A protein surface that mixes charged and oily side chains makes competing demands on a binder, which must cover the hydrocarbon without leaving buried charges unpaired. One such site lies on a four helix bundle protein from Gemmatimonadota, represented here by what may be a single domain. The binder is a 120-residue nanobody. All structures and binding outcomes described here are computed, not measured.

Target sequence: MADFKKLRVWKKAHALALNADRVAASIRNAAHKPLRSQLNRAAMSIPTNIVEGRGKRTDRDFARYLGYALGSACELEYHIIVAHDVGAIPEPDFDALMRQVVDIKRMLHGLIDRLSEQ

Starting nanobody: QVQLQESGGGLVQAGGSLRLSCAASGSTSSIDSMGWYRQAPGKEREQVAGIFATGITYYADSVKGRFTISRDNDTVYLQMNSLKPEDTAVYYCAASEDEYAVDEEEYDYWGQGTQVTVSS

Predicted complex (target, then binder):
Amino acid sequence: MADFKKLRVWKKAHALALNADRVAASIRNAAHKPLRSQLNRAAMSIPTNIVEGRGKRTDRDFARYLGYALGSACELEYHIIVAHDVGAIPEPDFDALMRQVVDIKRMLHGLIDRLSEQ
Amino acid sequence: QVQLQESGGGLVQAGGSLRLSCAASGSTSSIDSMGWYRQAPGKEREQVAGIFATGITYYADSVKGRFTISRDNDTVYLQMNSLKPEDTAVYYCAASEDEYAVDEEEYDYWGQGTQVTVSS
């Protein structure tokens, strides 16, 4: 029986979603409220797509949902950059979130590539 | 606790073949995916081939078409054909509790390594 909790990419995506939630909650400026919401949505979408894909019947369907997770990771990366450039988040939070999302993108790319070699 | 033991390494002339074996012992029910890595002198360890829990196999570009990974229960094999001097390295067996281990850091257990030397 498939168990998404055994996947390291899920563990890391889950941790990123929690860290992104913490960082987003620290954004107090009302002018940045839409950015806070978009950042949280993109971050949560990564582990959600991994979980949904792991529940599919085939590795091809799994790879497709991992592609959706990768798209969400790219979206989150952009939101982190914007949040940093407009001064909504401090440098340490930017560095930590960026490191996490880049690592997850690398893991997703690697897994998708291997699943595609079938 | 899982232990991995490689065998089958040695000296071979270019164009030759070798078959590496890796036997897992201990708590082997926790192993879901397995793979082979290699490290040449002065270079970083690199992935050679992997096999997911589902049976899907994958290979480094440098060995595609020449090497074949296969698995029988707790034993993984690497059939190496058309060997080149560039294949000279210590070959390591690796195993993971992750069904889809890809990157080196995702492997939980490592063998001691077996030397493969390909003479020109």

Residues are numbered sequentially along each chain, not by an antibody scheme. The nanobody initially engages the site mainly through its CDR2 and CDR3 loops. Each variant is made from the best design so far, the incumbent, and compared with it.

In terms of predicted binding, Ile56Leu/Tyr58His, both in CDR2, is an improvement over the starting design. The binder's Ile56 lies against the target's Asp59 and Gln118, whereas leucine meets the target's Leu115, plausibly a better partner for a hydrocarbon side chain. Histidine at 58 rests on the target's Arg114, as tyrosine does. This variant cannot apportion the gain, and both replacements are carried forward.

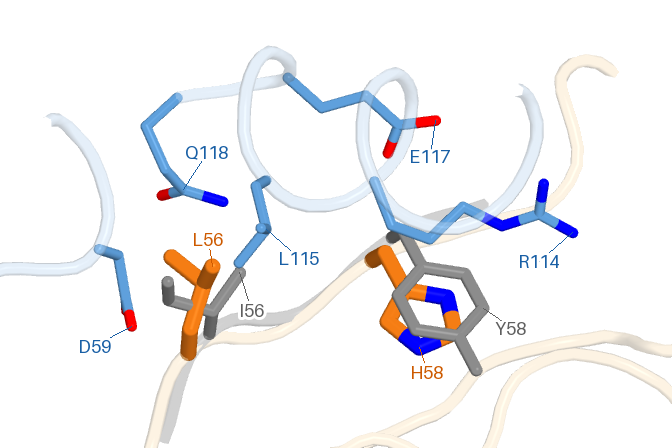
Ile56Leu/Tyr58His near the target's Asp59, Arg114, Leu115 and Gln118, with old side chains in gray, new ones in orange and target residues in blue. These views use one predicted model apiece and draw its polar contacts as dashes; the discussion ignores those that don't recur across predictions.

In the Thr54His variant, the modelled bond with the target is stronger than in the incumbent. This CDR2 threonine only grazes the target's Asp59 in the incumbent, while the longer histidine lies against it and forms a hydrogen bond. The binder's Tyr100 gives up its own hydrogen bond to Asp59, so histidine may simply be the better placed partner. His54 is retained.

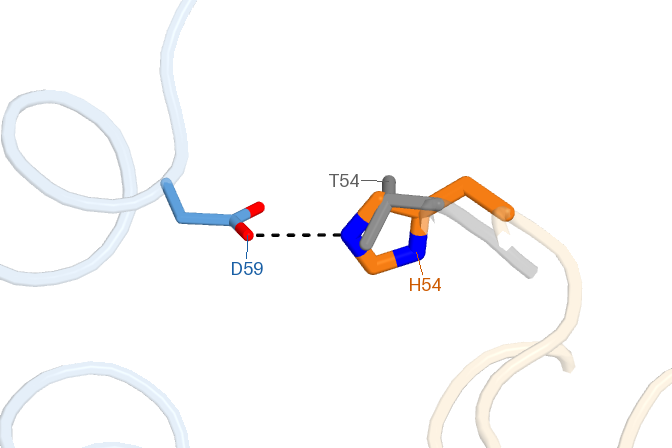
Thr54His beside the target's Asp59.

For Asp103Trp, in CDR3, the predicted outcome is a gain of affinity. The binder's aspartate forms a salt bridge with the target's Arg106. Tryptophan instead hydrogen-bonds to that residue's backbone and spreads across the target's Arg106, Gly110 and Arg114. Glycine leaves a helix surface open and arginines offer flat groups on hydrocarbon stems, so a broad ring probably gains more here than an exposed ion pair does. Trp103 joins the incumbent.

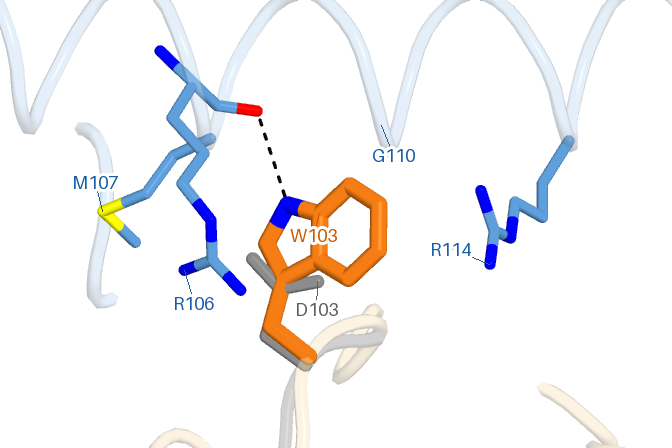
Asp103Trp with the target's Arg106, Met107, Gly110 and Arg114.

As far as computed binding goes, His58Tyr is neither a gain nor a loss. Either ring rests on the target's Arg114. Since this reversal costs nothing evident, the earlier gain from Ile56Leu/Tyr58His probably owes more to the leucine, although the background has since changed. His58 stays.

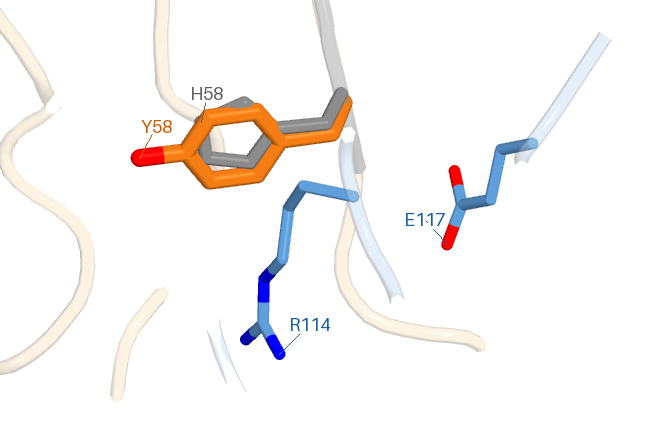
His58Tyr near the target's Arg114 and Glu117.

With Asp32Arg, in CDR1, the bond with the target is predicted to be about as strong as in the incumbent. A salt bridge to the target's Lys6 gives way to neighboring positive charges. Tolerance of this reversal suggests that the pair contributes little, perhaps because water screens it. The incumbent keeps Asp32.

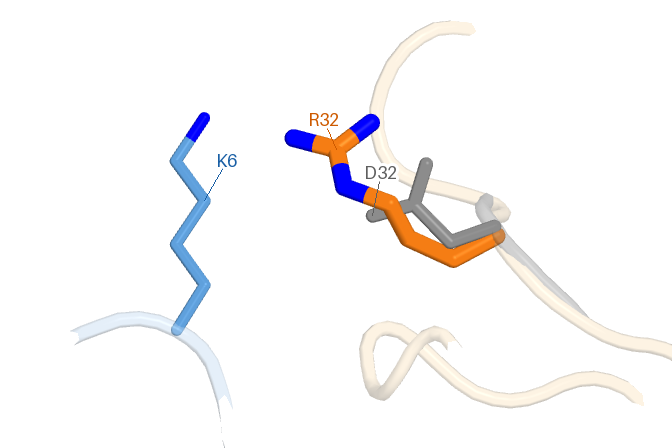
Asp32Arg beside the target's Lys6.

The prediction for Asp98Pro, in CDR3, is a large loss of affinity. The binder's aspartate hydrogen-bonds to the backbone of the target's Arg8. Proline has no side-chain group to do this and also restricts the loop, either of which could matter. The variant cannot be placed reliably on the target, so its contacts are unknown, and it is dropped.

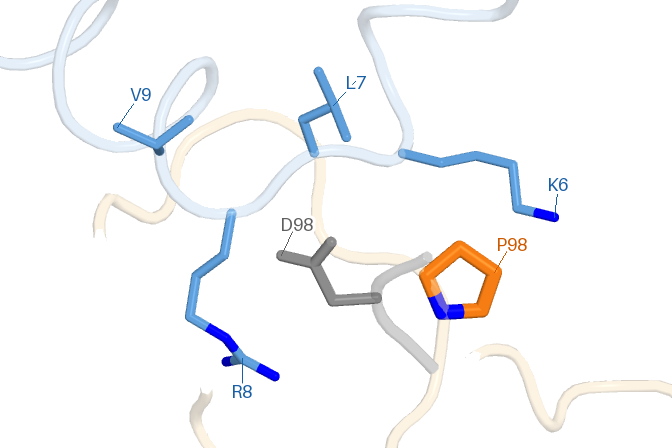
Asp98Pro, laid onto the earlier design's pose, near the target's Lys6, Leu7, Arg8 and Val9.

In predicted binding, Ser96Gly/Trp103Phe, both in CDR3, is a step backward from the incumbent. The binder's Ser96 only brushes the target's Arg8, and glycine makes no lasting contact. Phenylalanine covers the target's Arg106, Met107 and Gly110, but lacks tryptophan's hydrogen bond and its reach to Arg114. The smaller ring is a plausible cause, though glycine could also loosen the loop. Neither is kept.

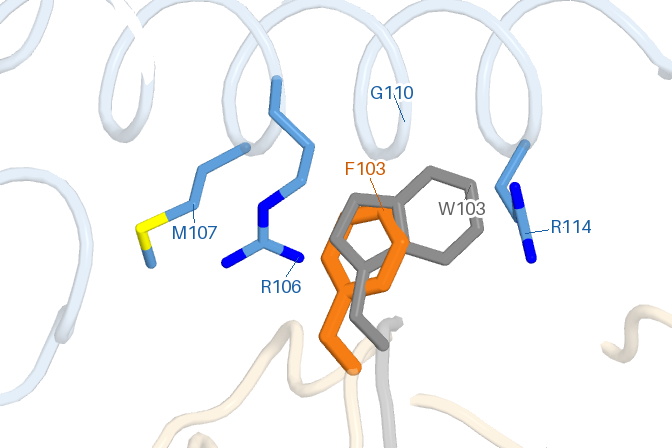
Trp103Phe with the target's Arg106, Met107, Gly110 and Arg114.

In the Leu56Asn/Asp98Gly variant, the computed bond with the target is far weaker than in the incumbent. Asparagine exchanges leucine's contacts with the target's Leu115 and Gln118 for a hydrogen bond to its Asp59. Glycine loses the hydrogen bond to the backbone of the target's Arg8, merely skimming that residue and Lys6. Either change could be costly, and both are discarded.

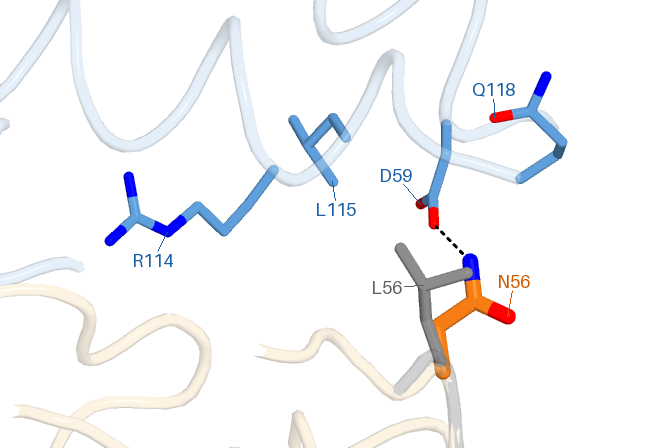
Leu56Asn near the target's Asp59, Arg114, Leu115 and Gln118.

For Tyr100Asp, in CDR3, the expected result is a steep loss of affinity. The tyrosine sits among the target's Leu7, Arg54, Phe62, Leu111 and Leu115. Aspartate still touches Leu7 and Leu111 and hydrogen-bonds to the backbone of the target's Arg8 and Val9, but leaves Arg54, Phe62 and Leu115. The new polar bonds apparently cannot repay the removal of a ring from largely hydrophobic surroundings. Tyr100 remains.

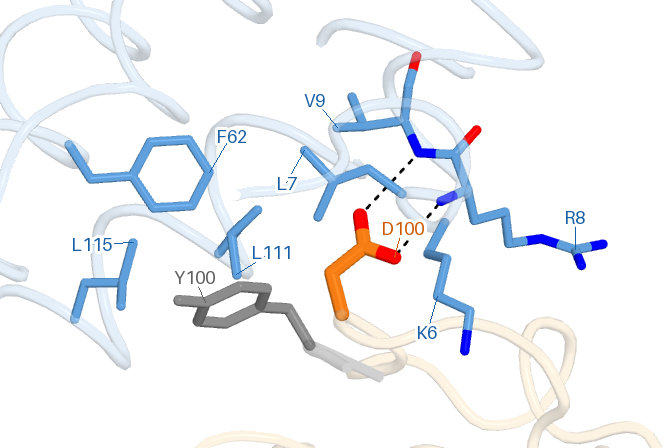
Tyr100Asp among the target's Leu7, Arg8, Val9, Phe62, Leu111 and Leu115.

Judged by modelled binding, Leu56Pro falls behind the incumbent. Proline keeps contact with the target's Gln118 but loses Leu115, and a restored hydrogen bond between the binder's Tyr100 and the target's Asp59 does not compensate. This supports a role for the contact between the leucines, although proline may also strain CDR2. Leu56 is kept.

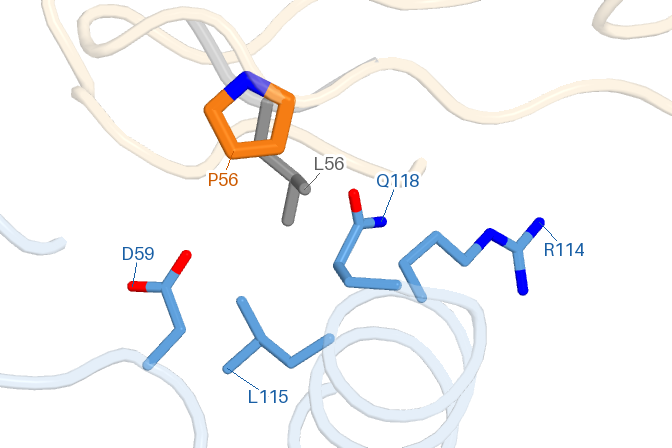
Leu56Pro near the target's Asp59, Arg114, Leu115 and Gln118.

With Asp108Leu, in CDR3, the bond with the target is predicted to be much weaker. The aspartate forms a salt bridge with the target's Arg8, while leucine finds no consistent partner. The binder's Glu106 also loses its backbone hydrogen bond to Arg8 and its contact with the target's Met107. The salt bridge may therefore help position this whole stretch of loop, and Asp108 stays.

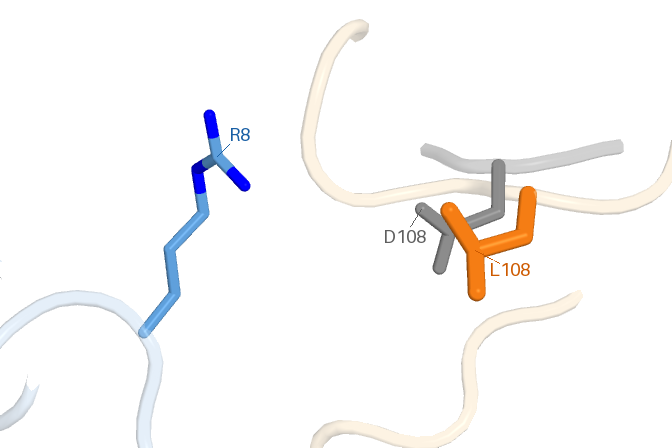
Asp108Leu beside the target's Arg8.

The computed outcome for Trp103Glu is a loss of affinity. Glutamate restores a salt bridge to the target's Arg106 and touches its Met107, but forfeits Gly110, Arg114 and the hydrogen bond to the Arg106 backbone. As with the original aspartate, matching the charge seems worth less than covering the helix. The incumbent stands.

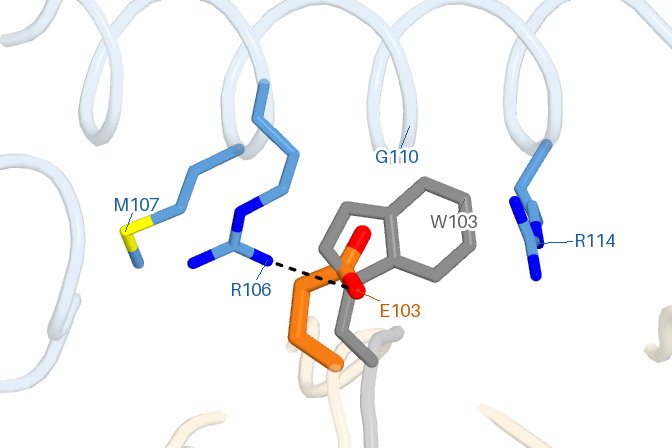
Trp103Glu with the target's Arg106, Met107, Gly110 and Arg114.

In terms of predicted binding, Trp103Pro is a long step backward. Tryptophan spans the target's Arg106, Gly110 and Arg114, whereas proline scarcely reaches Arg106. The binder's framework Lys64 also loses its salt bridge to the target's Glu117. Proline offers neither coverage nor charge and may distort CDR3, which would explain the size of the loss. It is not adopted.

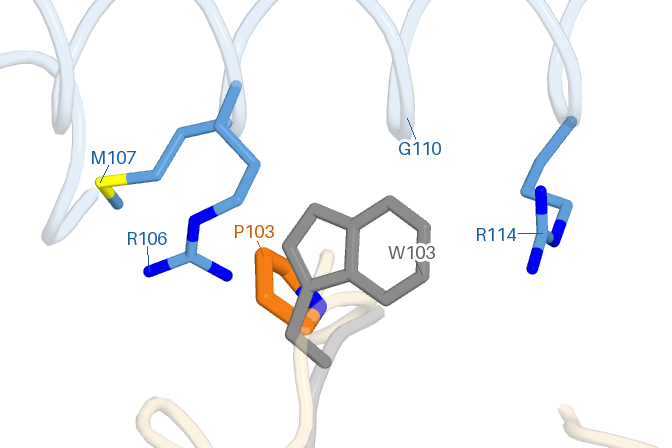
Trp103Pro with the target's Arg106, Met107, Gly110 and Arg114.

In the Leu56Glu/Glu106Leu variant, the modelled bond with the target is far weaker than in the incumbent. There, the binder's Leu56 meets the target's Leu115 and Gln118, and its CDR3 residue Glu106 lies against the target's Arg8 and Met107, hydrogen-bonding to Arg8 through its own backbone. No trustworthy arrangement emerges for the variant, so contacts cannot explain the loss or assign it to either replacement. Both are dropped.

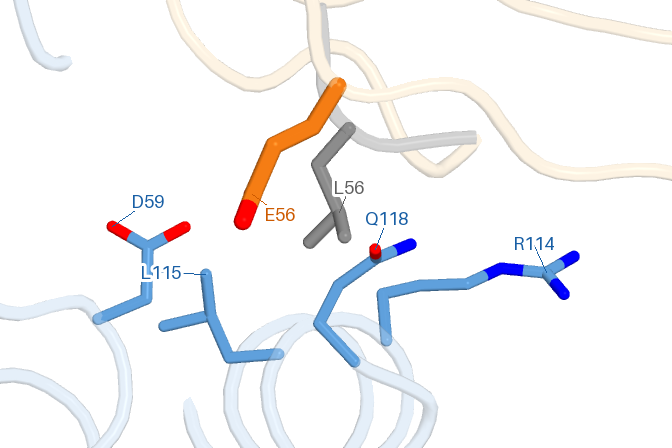
Leu56Glu near the target's Asp59, Arg114, Leu115 and Gln118.

For Asp98Met, the prediction is a loss of affinity. Methionine lies along the target's Lys6, Leu7, Arg8 and Lys11, but the aspartate's hydrogen bond to the Arg8 backbone is gone, and the binder's Tyr100 loses touch with the target's Arg54. Wider contact seems a poor substitute for a well-placed hydrogen bond acceptor, which proline and glycine also lack. Asp98 is retained.

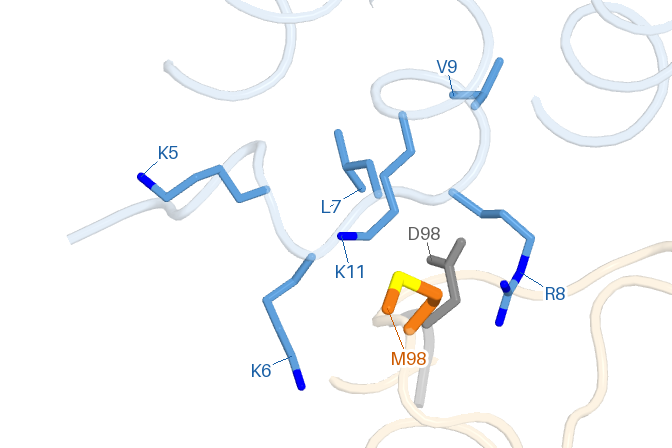
Asp98Met along the target's Lys6, Leu7, Arg8 and Lys11.

As computed, Leu56Thr/Glu99Phe is a large step backward in binding. Threonine, like asparagine, leaves the target's Leu115 and Gln118 to hydrogen-bond with its Asp59. In CDR3, phenylalanine gives up glutamate's salt bridge to the target's Arg54 and lies against its Asp3, Lys6 and Leu7, with a hydrogen bond between its own backbone and that of Lys6. The two effects cannot be separated, and neither replacement is kept.

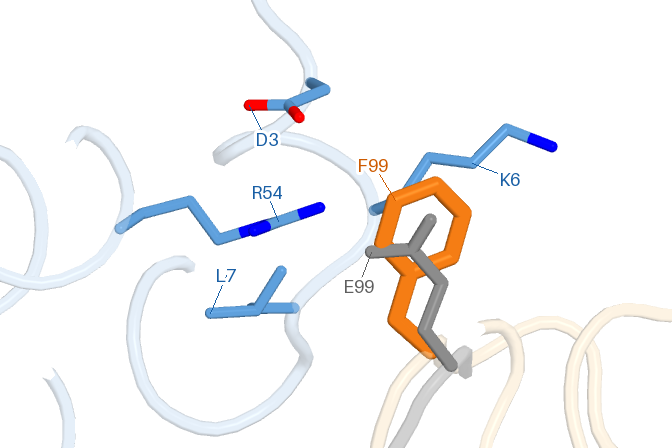
Glu99Phe near the target's Asp3, Lys6, Leu7 and Arg54.

With Phe52Met, in CDR2, the bond with the target is expected to be weaker than in the incumbent. Phenylalanine covers the target's Leu111, Arg114 and Leu115, while methionine retains only Arg114. The salt bridge from the binder's Lys64 to the target's Glu117 also disappears. Both side chains are nonpolar, so the ring's breadth and rigidity probably make the difference. Phe52 remains.

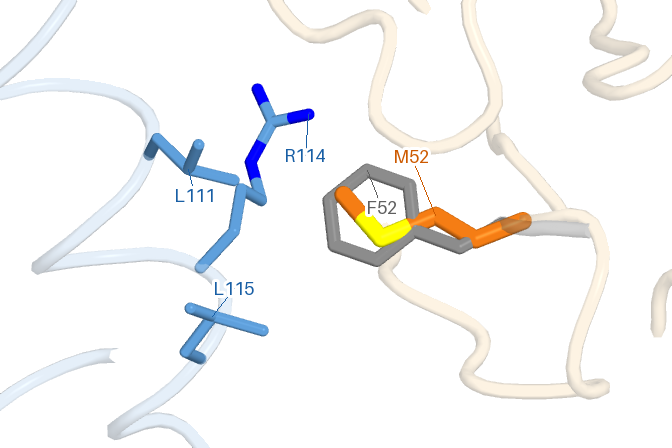
Phe52Met with the target's Leu111, Arg114 and Leu115.

The predicted result of Asp108Phe is a large loss of affinity. The salt bridge to the target's Arg8 vanishes, and the ring settles against nothing on the target. As with leucine, the binder's Glu106 loses its backbone hydrogen bond to Arg8 and its contact with the target's Met107. The shared pattern points to the missing carboxylate, and the incumbent is unchanged.

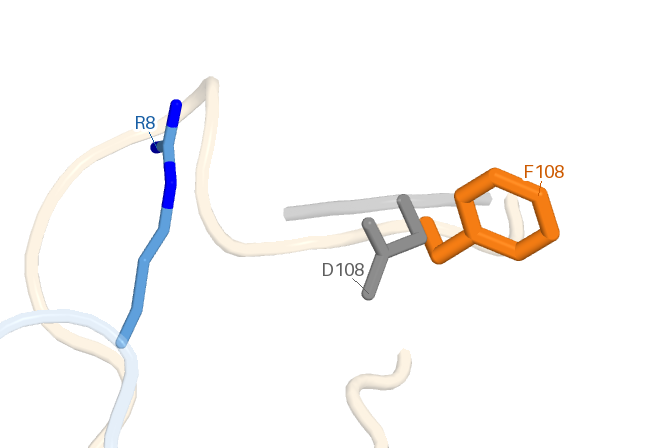
Asp108Phe beside the target's Arg8.

The best design overall is thus Thr54His/Ile56Leu/Tyr58His/Asp103Trp. It is predicted to bind far better than the starting nanobody, and its interface is modelled with confidence.

Final nanobody: QVQLQESGGGLVQAGGSLRLSCAASGSTSSIDSMGWYRQAPGKEREQVAGIFAHGLTHYADSVKGRFTISRDNDTVYLQMNSLKPEDTAVYYCAASEDEYAVWEEEYDYWGQGTQVTVSS

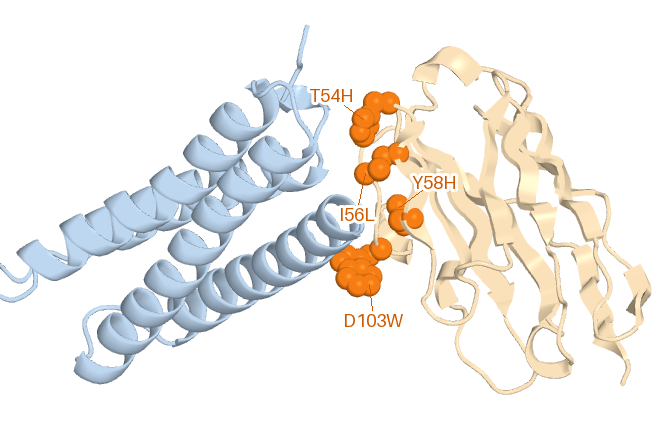
The whole final complex, with the target in pale blue, the binder in pale orange and side chains that differ from the start as orange spheres.

For this target, the predictions favor broad coverage of the helical surface, flanked by specific polar contacts. On the binder, that means aromatic rings at 52 and 100 over the target's Leu111 and Leu115, leucine at 56 against Leu115, and tryptophan at 103 across Arg106, Gly110 and Arg114. Histidine at 54 suits the target's Asp59, while aspartates at 98 and 108 hold its Arg8 by backbone and side chain respectively. The binder's Glu99 and Glu106 are prudent to keep, though neither is tested alone. Position 58 accepts histidine or tyrosine, and position 32 tolerates charge reversal.

The predictions disfavor proline at binder positions 56, 98 and 103, an acid in place of the rings at 100 and 103, methionine at 52, and nonpolar replacements for the aspartates that meet the target's Arg8. A salt bridge appears valuable at 108, dispensable at 32 and inferior to a large ring at 103, so each charge is best judged by its surroundings.